# Side-chain edits in a nanobody designed against LsrG

The site on LsrG, a bacterial protein that modifies the signal autoinducer-2, poses a problem of mixed chemistry. A helix and nearby strands present aromatic and aliphatic groups among charged ones, and an adjoining loop offers polar backbone. A binder must cover the nonpolar surface without leaving buried polar groups unpaired.

Target sequence: MYVVLVKFRARTEFAERFRALVYEQAANSLGREAACRRFDVAFDPNNGAAYLLYEVYDDRAAFDAHLQTEHFKVFDAAVRDGIESKEVSCWELADGNPR

Starting nanobody: DVQLVESGGGLVQAGGSLRLSCAASGFTFSDNAMYWGRQAPGKGREWVSGIDANGDGAAYASSVKGRFTISRDNAKNTLYLQMNNLKPEDTALYYCVKRRVILDPGLGLIGVFDYWGQGTQVTVSS

Modelled complex:
């Protein structure tokens, strides 16, 4: 399985809207993409503008397909001007680890 | 009310083929990814295959890849599983499955769970 970690830092004035948008994106990926196995949204309790997304897909091709979905493109466009930074790292899930 | 009604199961000899159907109602079928699961006697439930809401992407368990094909007809609200080259280990109760994601505007993502149909029995004899 293919793991994607995304770290966002939203602008302070955008943080509440970013929260709504990122939860909507998580729900769309979980509900529309058969190969999206997990999509967790975490936040930093000491910085309400900082978010961590833990995403699990069947494989890299499934993640590449995720990036082409309309719901992702809408999300990406909606947050672009409201974020200060976005970091993406990609990992392979070790065998025997279903999380 | 979500309803998932499977059909097309039966008894088949090893090497044979079956096509399962699932009639879906009570939700917007074309907005939802759909899945097949199965439960063999004395075993836990197992995910078999899934297909994207629009039908463009499909995924398979390694045990069925290359033998089973998932498909959907969004105009008919119907999910299919074409099962070829069936083996005795494919013997199971096969379920149509829909994921439900609950989003609360104030609380965020508050629930993810699955609806399972009643199932259709597939028995593969040697």
């Amino acid at each position: 399985m293919y793991v994607v970690l995304v770290k966002f830092r939203a602008r302070t004035e955008f943080a509440e809207r970013f929260r709504a948008l990122v939860y909507e994106q998580a729900a769309n990926s979980l509900g529309r993409e058969a190969a999206c196995r997990r999509f967790d949204v975490a936040f930093d309790p000491n910085n309400g503008a900082a978010y961590l997304l833990y995403e699990v897909y069947d494989d890299r091709a499934a993640f590449d397909a995720h990036l082409q979905t309309e719901h992702f493109k809408v999300f990406d466009a909606a947050v672009r001007d409201g974020i200060e930074s976005k970091e993406v790292s990609c990992w392979e899930l070790a065998d025997g680890n279903p999380r | 009310d979500v309803q998932l009604v499977e059909s097309g199961g039966g008894l088949v000899q090893a090497g044979g083929s079956l096509r399962l159907s699932c009639a879906a109602s009570g939700f917007t079928f074309s907005d939802n990814a759909m899945y097949w699961g199965r439960q063999a006697p004395g075993k836990g439930r197992e995910w078999v295959s899934g297909i994207d809401a629009n039908g463009d992407g499909a995924a398979y368990a390694s045990s069925v890849k290359g033998r089973f094909t998932i498909s959907r007809d969004n105009a008919k609200n119907t999910l299919y599983l074409q099962m070829n080259n069936l083996k005795p280990e494919d013997t199971a109760l096969y379920y149509c499955v829909k994921r439900r994601v609950i989003l609360d505007p104030g609380l965020g993502l508050i629930g993810v769970f699955d609806y399972w149909g009643q199932g259709t029995q597939v028995t593969v004899s040697s």

Residues are numbered sequentially along each chain, not by an antibody scheme. All structures and outcomes here come from computation, not from measured binding. Edits are always in the binder, and each variant is made from and compared with the current lead, initially the starting nanobody.

## 1. Arg99Tyr

Arg99, in CDR3, hydrogen-bonds to the backbone of target Cys36. Replacing it gives a large predicted loss, with no reliable binding mode. The rigid tyrosine ring probably cannot reproduce the reach and hydrogen bonding of arginine.

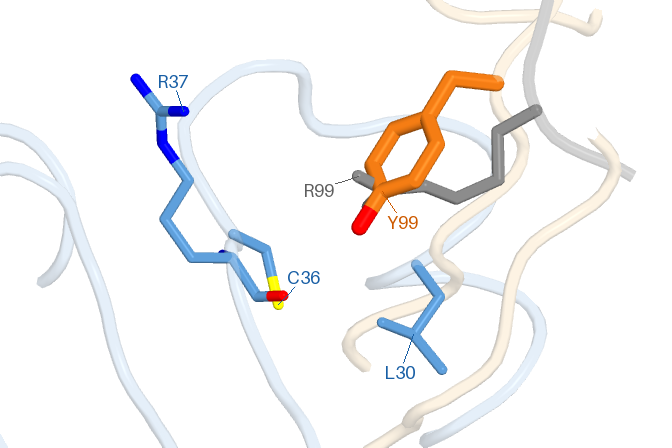
Arg99Tyr overlaid on the earlier pose near target Leu30, Cys36 and Arg37, with the old side chain gray, the new one orange and target residues blue. The close-ups each come from a single predicted structure, whose polar contacts are dashed; the text goes by what most predictions agree on, which may be fewer bonds.

## 2. Leu109Met

Leu109 of CDR3 rests against target Tyr23, Ala26 and Ala27. The edit is a predicted gain and becomes the current lead. Met109 itself only grazes Tyr23, but binder Pro105 and Ile110 now pack on that ring, and the Pro105 backbone hydrogen-bonds to target Arg19. The benefit seems to come from the loop settling differently on the helix.

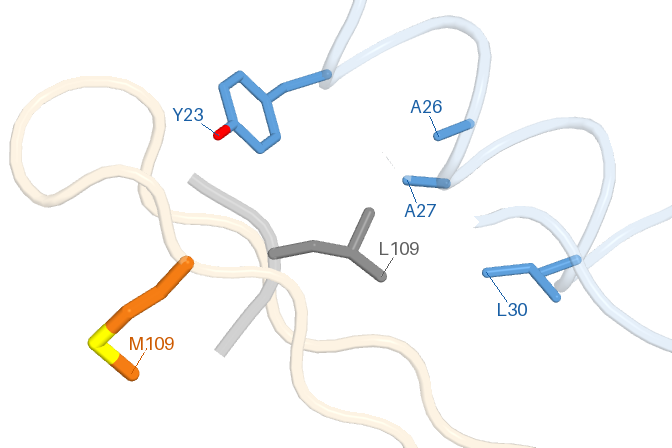
Leu109Met beside target Tyr23, Ala26, Ala27 and Leu30.

## 3. Asp31Asn/Tyr35Gln

In CDR1, Asp31 packs on target Arg32 and forms a salt bridge with it, while Tyr35 lies against target Ala34. A predicted loss follows. Both replacements make only marginal contact. Removing the charge, the aromatic surface or both could be responsible.

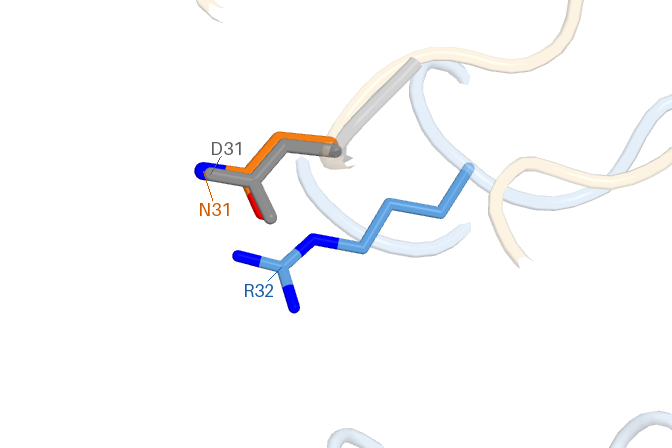
Asp31Asn beside target Arg32.

## 4. Ala33Val/Gly108Ser/Ile110Asn

Ala33 of CDR1 shares a backbone hydrogen bond with target Gly31 and nestles against target Arg32 and Ala34. In CDR3, Gly108 brushes target Tyr23, and Ile110 packs on target Tyr23 and Val41. The variant suffers a large predicted loss and cannot be placed with confidence. Valine may crowd a close backbone approach, and asparagine suits a nonpolar patch poorly, but neither effect is isolated.

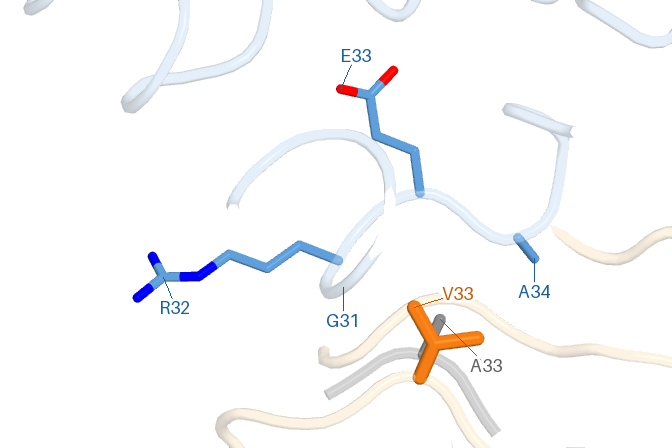
Ala33Val beside target Gly31, Arg32, Glu33 and Ala34.

## 5. Ala59His

Ala59, in CDR2, makes glancing contact with target Arg37 and Asp58. The prediction is essentially unchanged, and the edit is not kept. Histidine packs on target Ala34 and Ala35, so there appears to be room here but little reward for filling it.

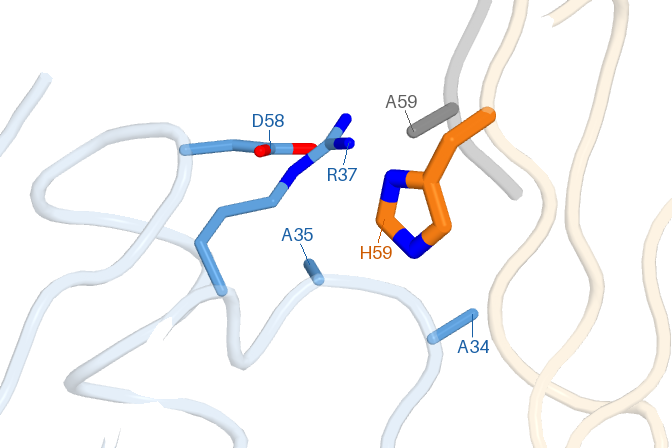
Ala59His with target Ala34, Ala35, Arg37 and Asp58.

## 6. Asp52Ala

Asp52 of CDR2 hydrogen-bonds to the backbone of target Ala34. Shortening it brings a predicted loss. Alanine cannot make that bond, and binder Asp31 also loses its packing and salt bridge with target Arg32. The carboxylate may therefore help hold both CDR1 and CDR2 in position.

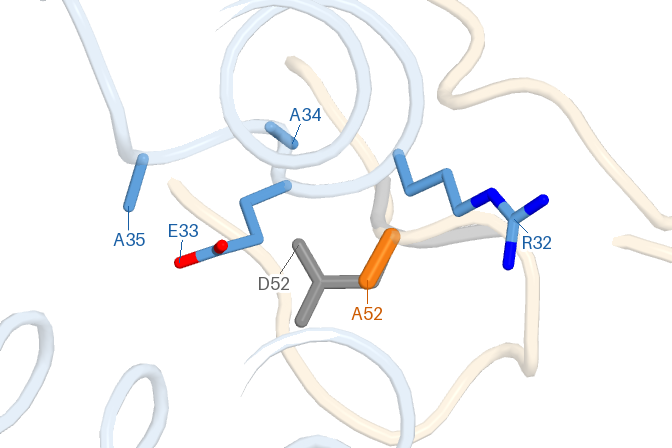
Asp52Ala next to target Arg32, Glu33, Ala34 and Ala35.

## 7. Tyr35Glu/Asp52Asn

Both original residues engage target Ala34, Tyr35 through packing and Asp52 through a hydrogen bond to its backbone. The predicted loss is large, leaving no dependable model of the complex. Glutamate would put charge beside a methyl group, and asparagine is generally a weaker acceptor than aspartate; either could contribute.

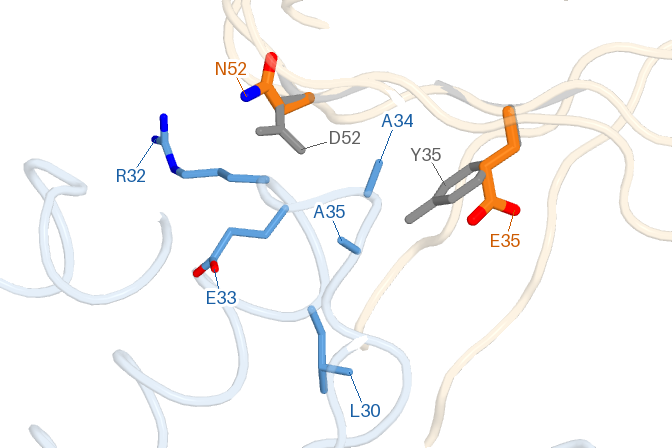
Tyr35Glu/Asp52Asn superposed on the earlier pose near target Leu30 and Arg32 through Ala35.

## 8. Asp31Tyr/Asp52Ile/Ala53Trp

Asp31 pairs with target Arg32, and Asp52 bonds to the backbone of target Ala34. Ala53 of CDR2 sits against Arg32, the two joined by a backbone hydrogen bond. Together the edits cause a large predicted loss, and the binder's position becomes uncertain. They remove both carboxylates and add bulk where the chains approach closely, plausibly spoiling both the polar pairing and the fit.

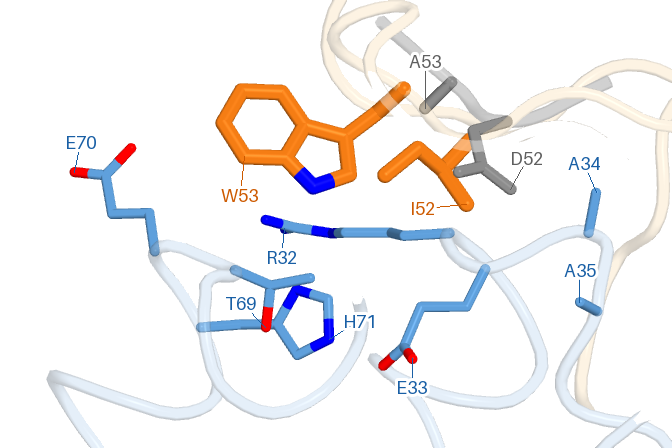
Asp52Ile and Ala53Trp with target Arg32 through Ala35 and Thr69 through His71.

## 9. Ala33Leu/Ala59Pro/Arg99Asp

Ala33 bonds to the backbone of target Gly31 and packs on target Arg32 and Ala34. Ala59 skims target Arg37 and Asp58, and in the current lead Arg99 only lightly touches target Leu30, Cys36 and Arg37. The result is a large predicted loss, without a credible pose. Crowding at 33, proline's backbone restriction at 59 and charge reversal at 99 are all possible causes.

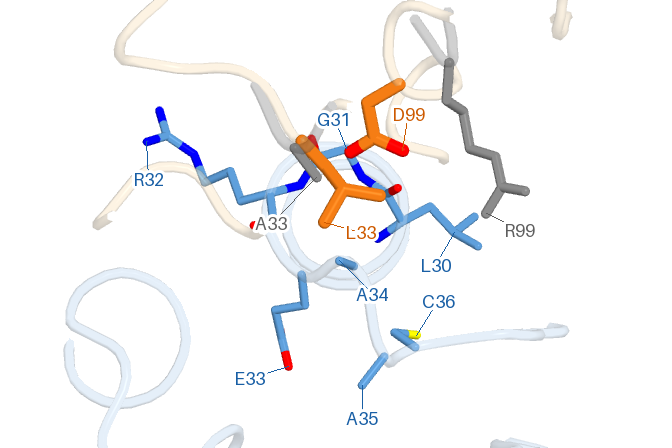
Ala33Leu and Arg99Asp laid onto the earlier pose along target Leu30 through Cys36.

## 10. Gly50Gln/Arg99Pro/Leu103Arg

Gly50 of CDR2 lies just within reach of target Ala34, and Arg99 grazes target Leu30, Cys36 and Arg37. Leu103 of CDR3 packs on target Tyr23, Glu24 and Ala27. This combination gives a large predicted loss and no trustworthy placement. Proline may distort the base of CDR3, although added bulk at 50 or charge at 103 could also matter.

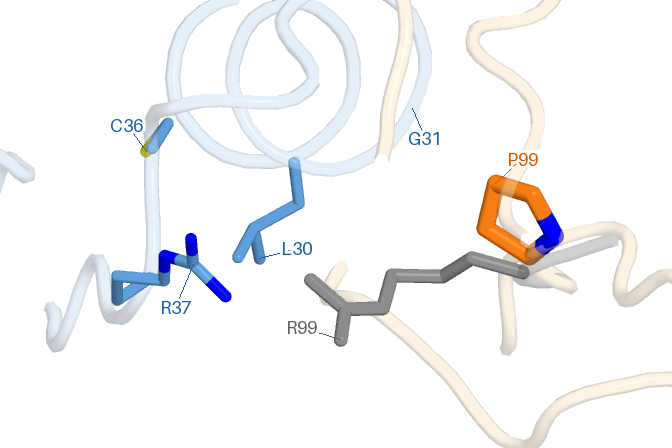
Arg99Pro overlaid on the earlier pose near target Leu30, Gly31, Cys36 and Arg37.

## 11. Pro105Leu/Ile110Leu

Pro105 packs on target Ala20 and Tyr23, with its backbone bonded to target Arg19, while Ile110 touches target Tyr23 and Val41. A predicted gain makes this variant the current lead. Leu105 keeps the proline's contacts, Leu110 spans target Tyr23, Ala27 and Leu30, and binder Val112 now packs on Leu30 too. Fuller nonpolar coverage of the helix is a likely reason, though credit cannot be divided between the edits.

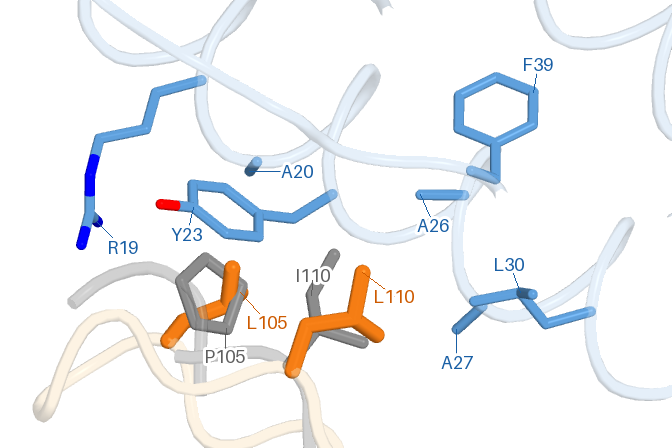
Pro105Leu/Ile110Leu with target Arg19, Ala20, Tyr23, Ala26, Ala27, Leu30 and Phe39.

## 12. Leu105Glu

Leu105 covers target Ala20 and Tyr23 and bonds through its backbone to target Arg19. Glutamate here produces a predicted loss. It retains only the Ala20 packing, while binder Leu103 loses its packing on target Glu24 and binder Leu110 on Tyr23. Despite the nearby arginine, this spot seems to prefer a nonpolar side chain, as both proline and leucine provide.

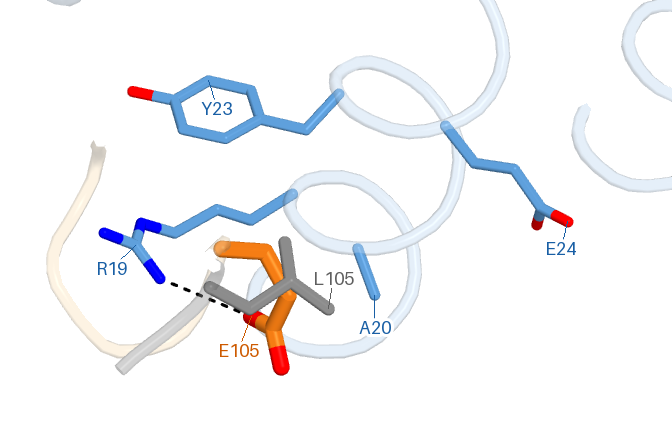
Leu105Glu beside target Arg19, Ala20, Tyr23 and Glu24.

## 13. Val101Ile/Gly106Arg/Gly108Pro

Within CDR3, Val101 packs on target Ala27 and Leu30, Gly106 has no steady contact, and Gly108 brushes target Arg19 and Tyr23. The edits yield a predicted gain and are all carried into the current lead. Ile101 keeps valine's partners, Arg106 only grazes Arg19, and Pro108 packs on target Tyr23 and Phe43, although binder Leu103 no longer packs on target Glu24. Added nonpolar surface and a stiffer loop may both help, but no single edit can be credited.

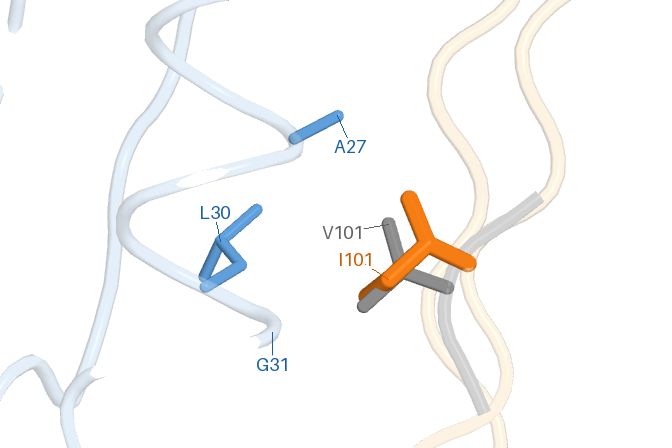
Val101Ile with target Ala27, Leu30 and Gly31.

## 14. Arg99Tyr/Leu105Ser/Arg106Ala

Arg99 now hydrogen-bonds to the backbone of target Leu30 and Cys36. Leu105 packs on target Ala20 and Tyr23 and bonds to target Arg19, which Arg106 touches lightly. The predicted loss is large, and no pose is well supported. Arg99Tyr alone had the same effect in the starting design and may suffice here, though serine also removes nonpolar surface.

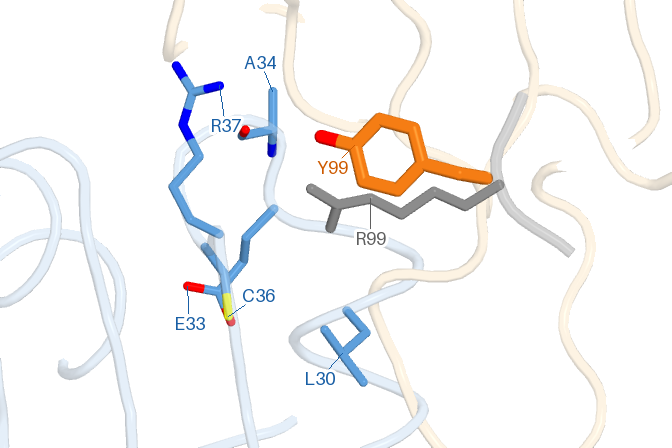
Arg99Tyr superposed on the earlier pose near target Leu30, Glu33, Ala34, Cys36 and Arg37.

## 15. Leu103Pro

Leu103 leans on target Tyr23. Exchanging it for proline leads to a predicted loss. Pro103 still packs on the ring, but binder Leu105, Pro108 and Leu110 lose their packing on target Ala20, Tyr23 and Leu30, respectively. Proline probably bends the loop in a way that unseats its neighbors.

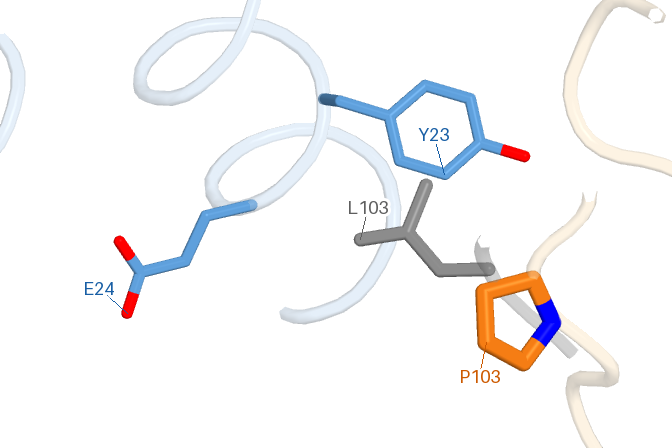
Leu103Pro beside target Tyr23 and Glu24.

## 16. Ile101Leu/Leu110Ser

Ile101 and Leu110 both lie on target Ala27 and Leu30, and Leu110 also reaches target Tyr23. The pair incurs a large predicted loss, with no convincing bound arrangement. Small, polar serine in this hydrophobic cluster is the likelier cause, but the change of branching at 101 is not tested alone.

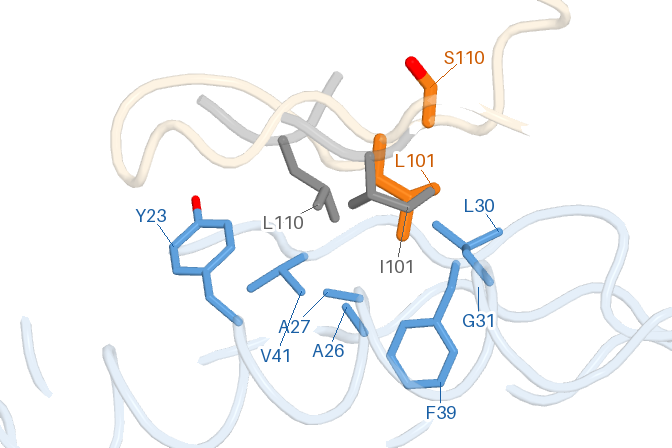
Ile101Leu/Leu110Ser among target Tyr23, Ala26, Ala27, Leu30, Gly31, Phe39 and Val41.

## 17. Arg99Ala/Pro108Asp/Leu110Gln

Arg99 bonds to the backbone of target Leu30 and Cys36. Pro108 packs on target Tyr23 and Phe43, and Leu110 on target Tyr23, Ala27 and Leu30. A large predicted loss results, and the docking is unresolved. The edits remove a hydrogen-bond donor and bring polar groups to a nonpolar patch, each a plausible penalty.

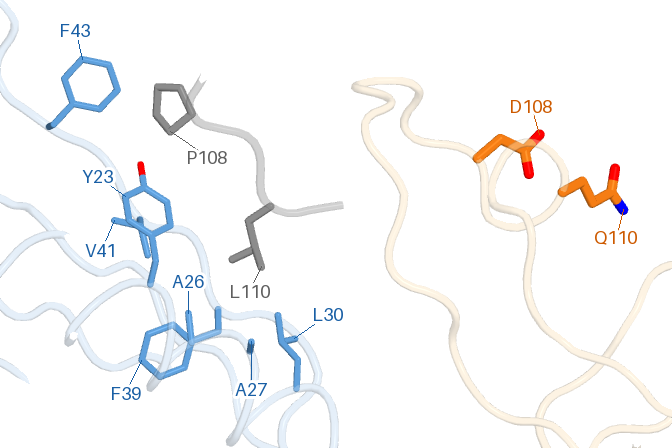
Pro108Asp and Leu110Gln overlaid on the earlier pose near target Tyr23, Ala27, Leu30 and Phe43.

## 18. Asp31Glu/Asn32His/Arg106Tyr

Asp31 forms its salt bridge with target Arg32, while binder Asn32 and Arg106 skim target Gly31 and Arg19, respectively. The outcome is a predicted loss. His32 and Tyr106 remain peripheral, and Glu31 keeps the charge but not the salt bridge. Side-chain length may matter at 31, although the other edits could share the blame.

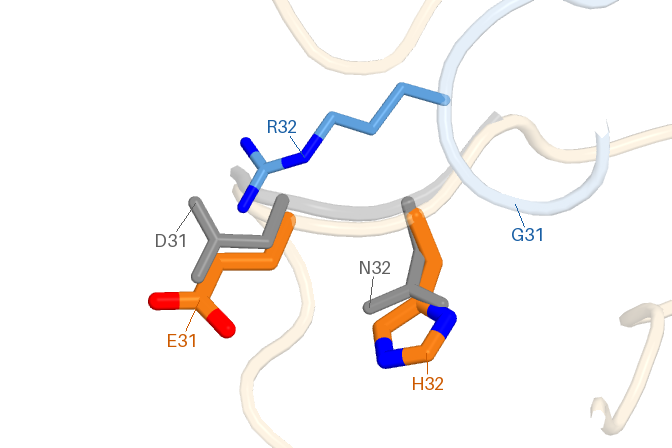
Asp31Glu and Asn32His beside target Gly31 and Arg32.

## 19. Asn54Asp/Arg100Met

Neither Asn54 of CDR2 nor Arg100 of CDR3 contacts the target steadily. There is no appreciable predicted change, so the current lead stands. The new residues also stay clear of the target. Elsewhere, binder Arg99 and Leu103 gain packing on target Leu30 and Glu24, while binder Pro108 and Leu110 lose it on target Phe43 and Leu30, shifts that may cancel.

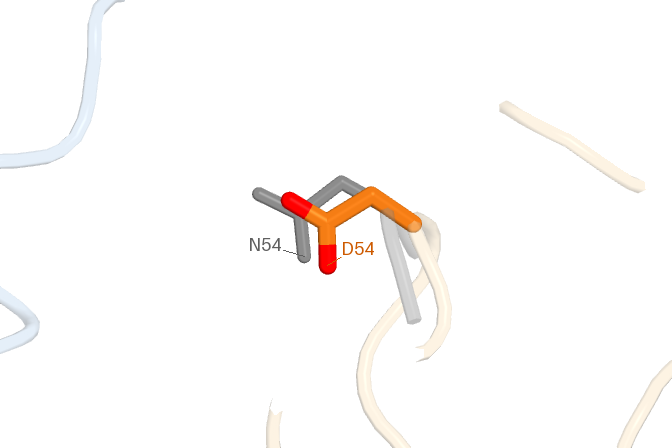
Asn54Asp, with no target residue close enough to be drawn.

## The final design and what the site favors

The best design is variant 13, which carries Val101Ile/Pro105Leu/Gly106Arg/Gly108Pro/Leu109Met/Ile110Leu, all in CDR3. It shows a large predicted gain over the start, with a moderately confident interface.

Final nanobody: DVQLVESGGGLVQAGGSLRLSCAASGFTFSDNAMYWGRQAPGKGREWVSGIDANGDGAAYASSVKGRFTISRDNAKNTLYLQMNNLKPEDTALYYCVKRRIILDLRLPMLGVFDYWGQGTQVTVSS

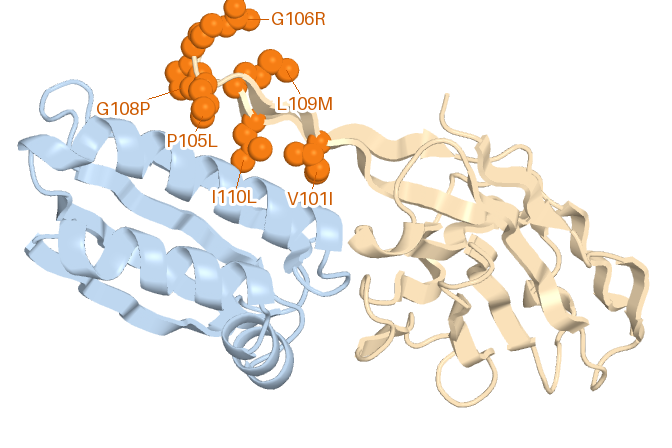
The final complex, with the target pale blue, the binder pale orange and side chains that differ from the start as orange spheres.

The predictions favor nonpolar CDR3 side chains over target Ala20, Tyr23, Ala27, Leu30 and Phe43. Binder Ile101, Leu103, Leu105, Pro108, Leu110 and Val112 supply that cover, and methionine at 109 appears to help indirectly. Glutamate at 105 and proline at 103 are each disfavored, as is every combination that makes 110 polar.

Around target Gly31 through Cys36, the predictions favor keeping the original chemistry: Asp31 for the salt bridge to target Arg32, Asp52 and Arg99 for hydrogen bonds to target backbone, and Tyr35 against target Ala34. Alanine at binder positions 33 and 53 appears to let the backbones meet, and framework Trp47 packs on target Arg37. Positions 54, 59 and 100 tolerate some change without benefit. The changes to avoid are replacing either aspartate or Arg99 and enlarging those two alanines, though much of this evidence comes from combined edits.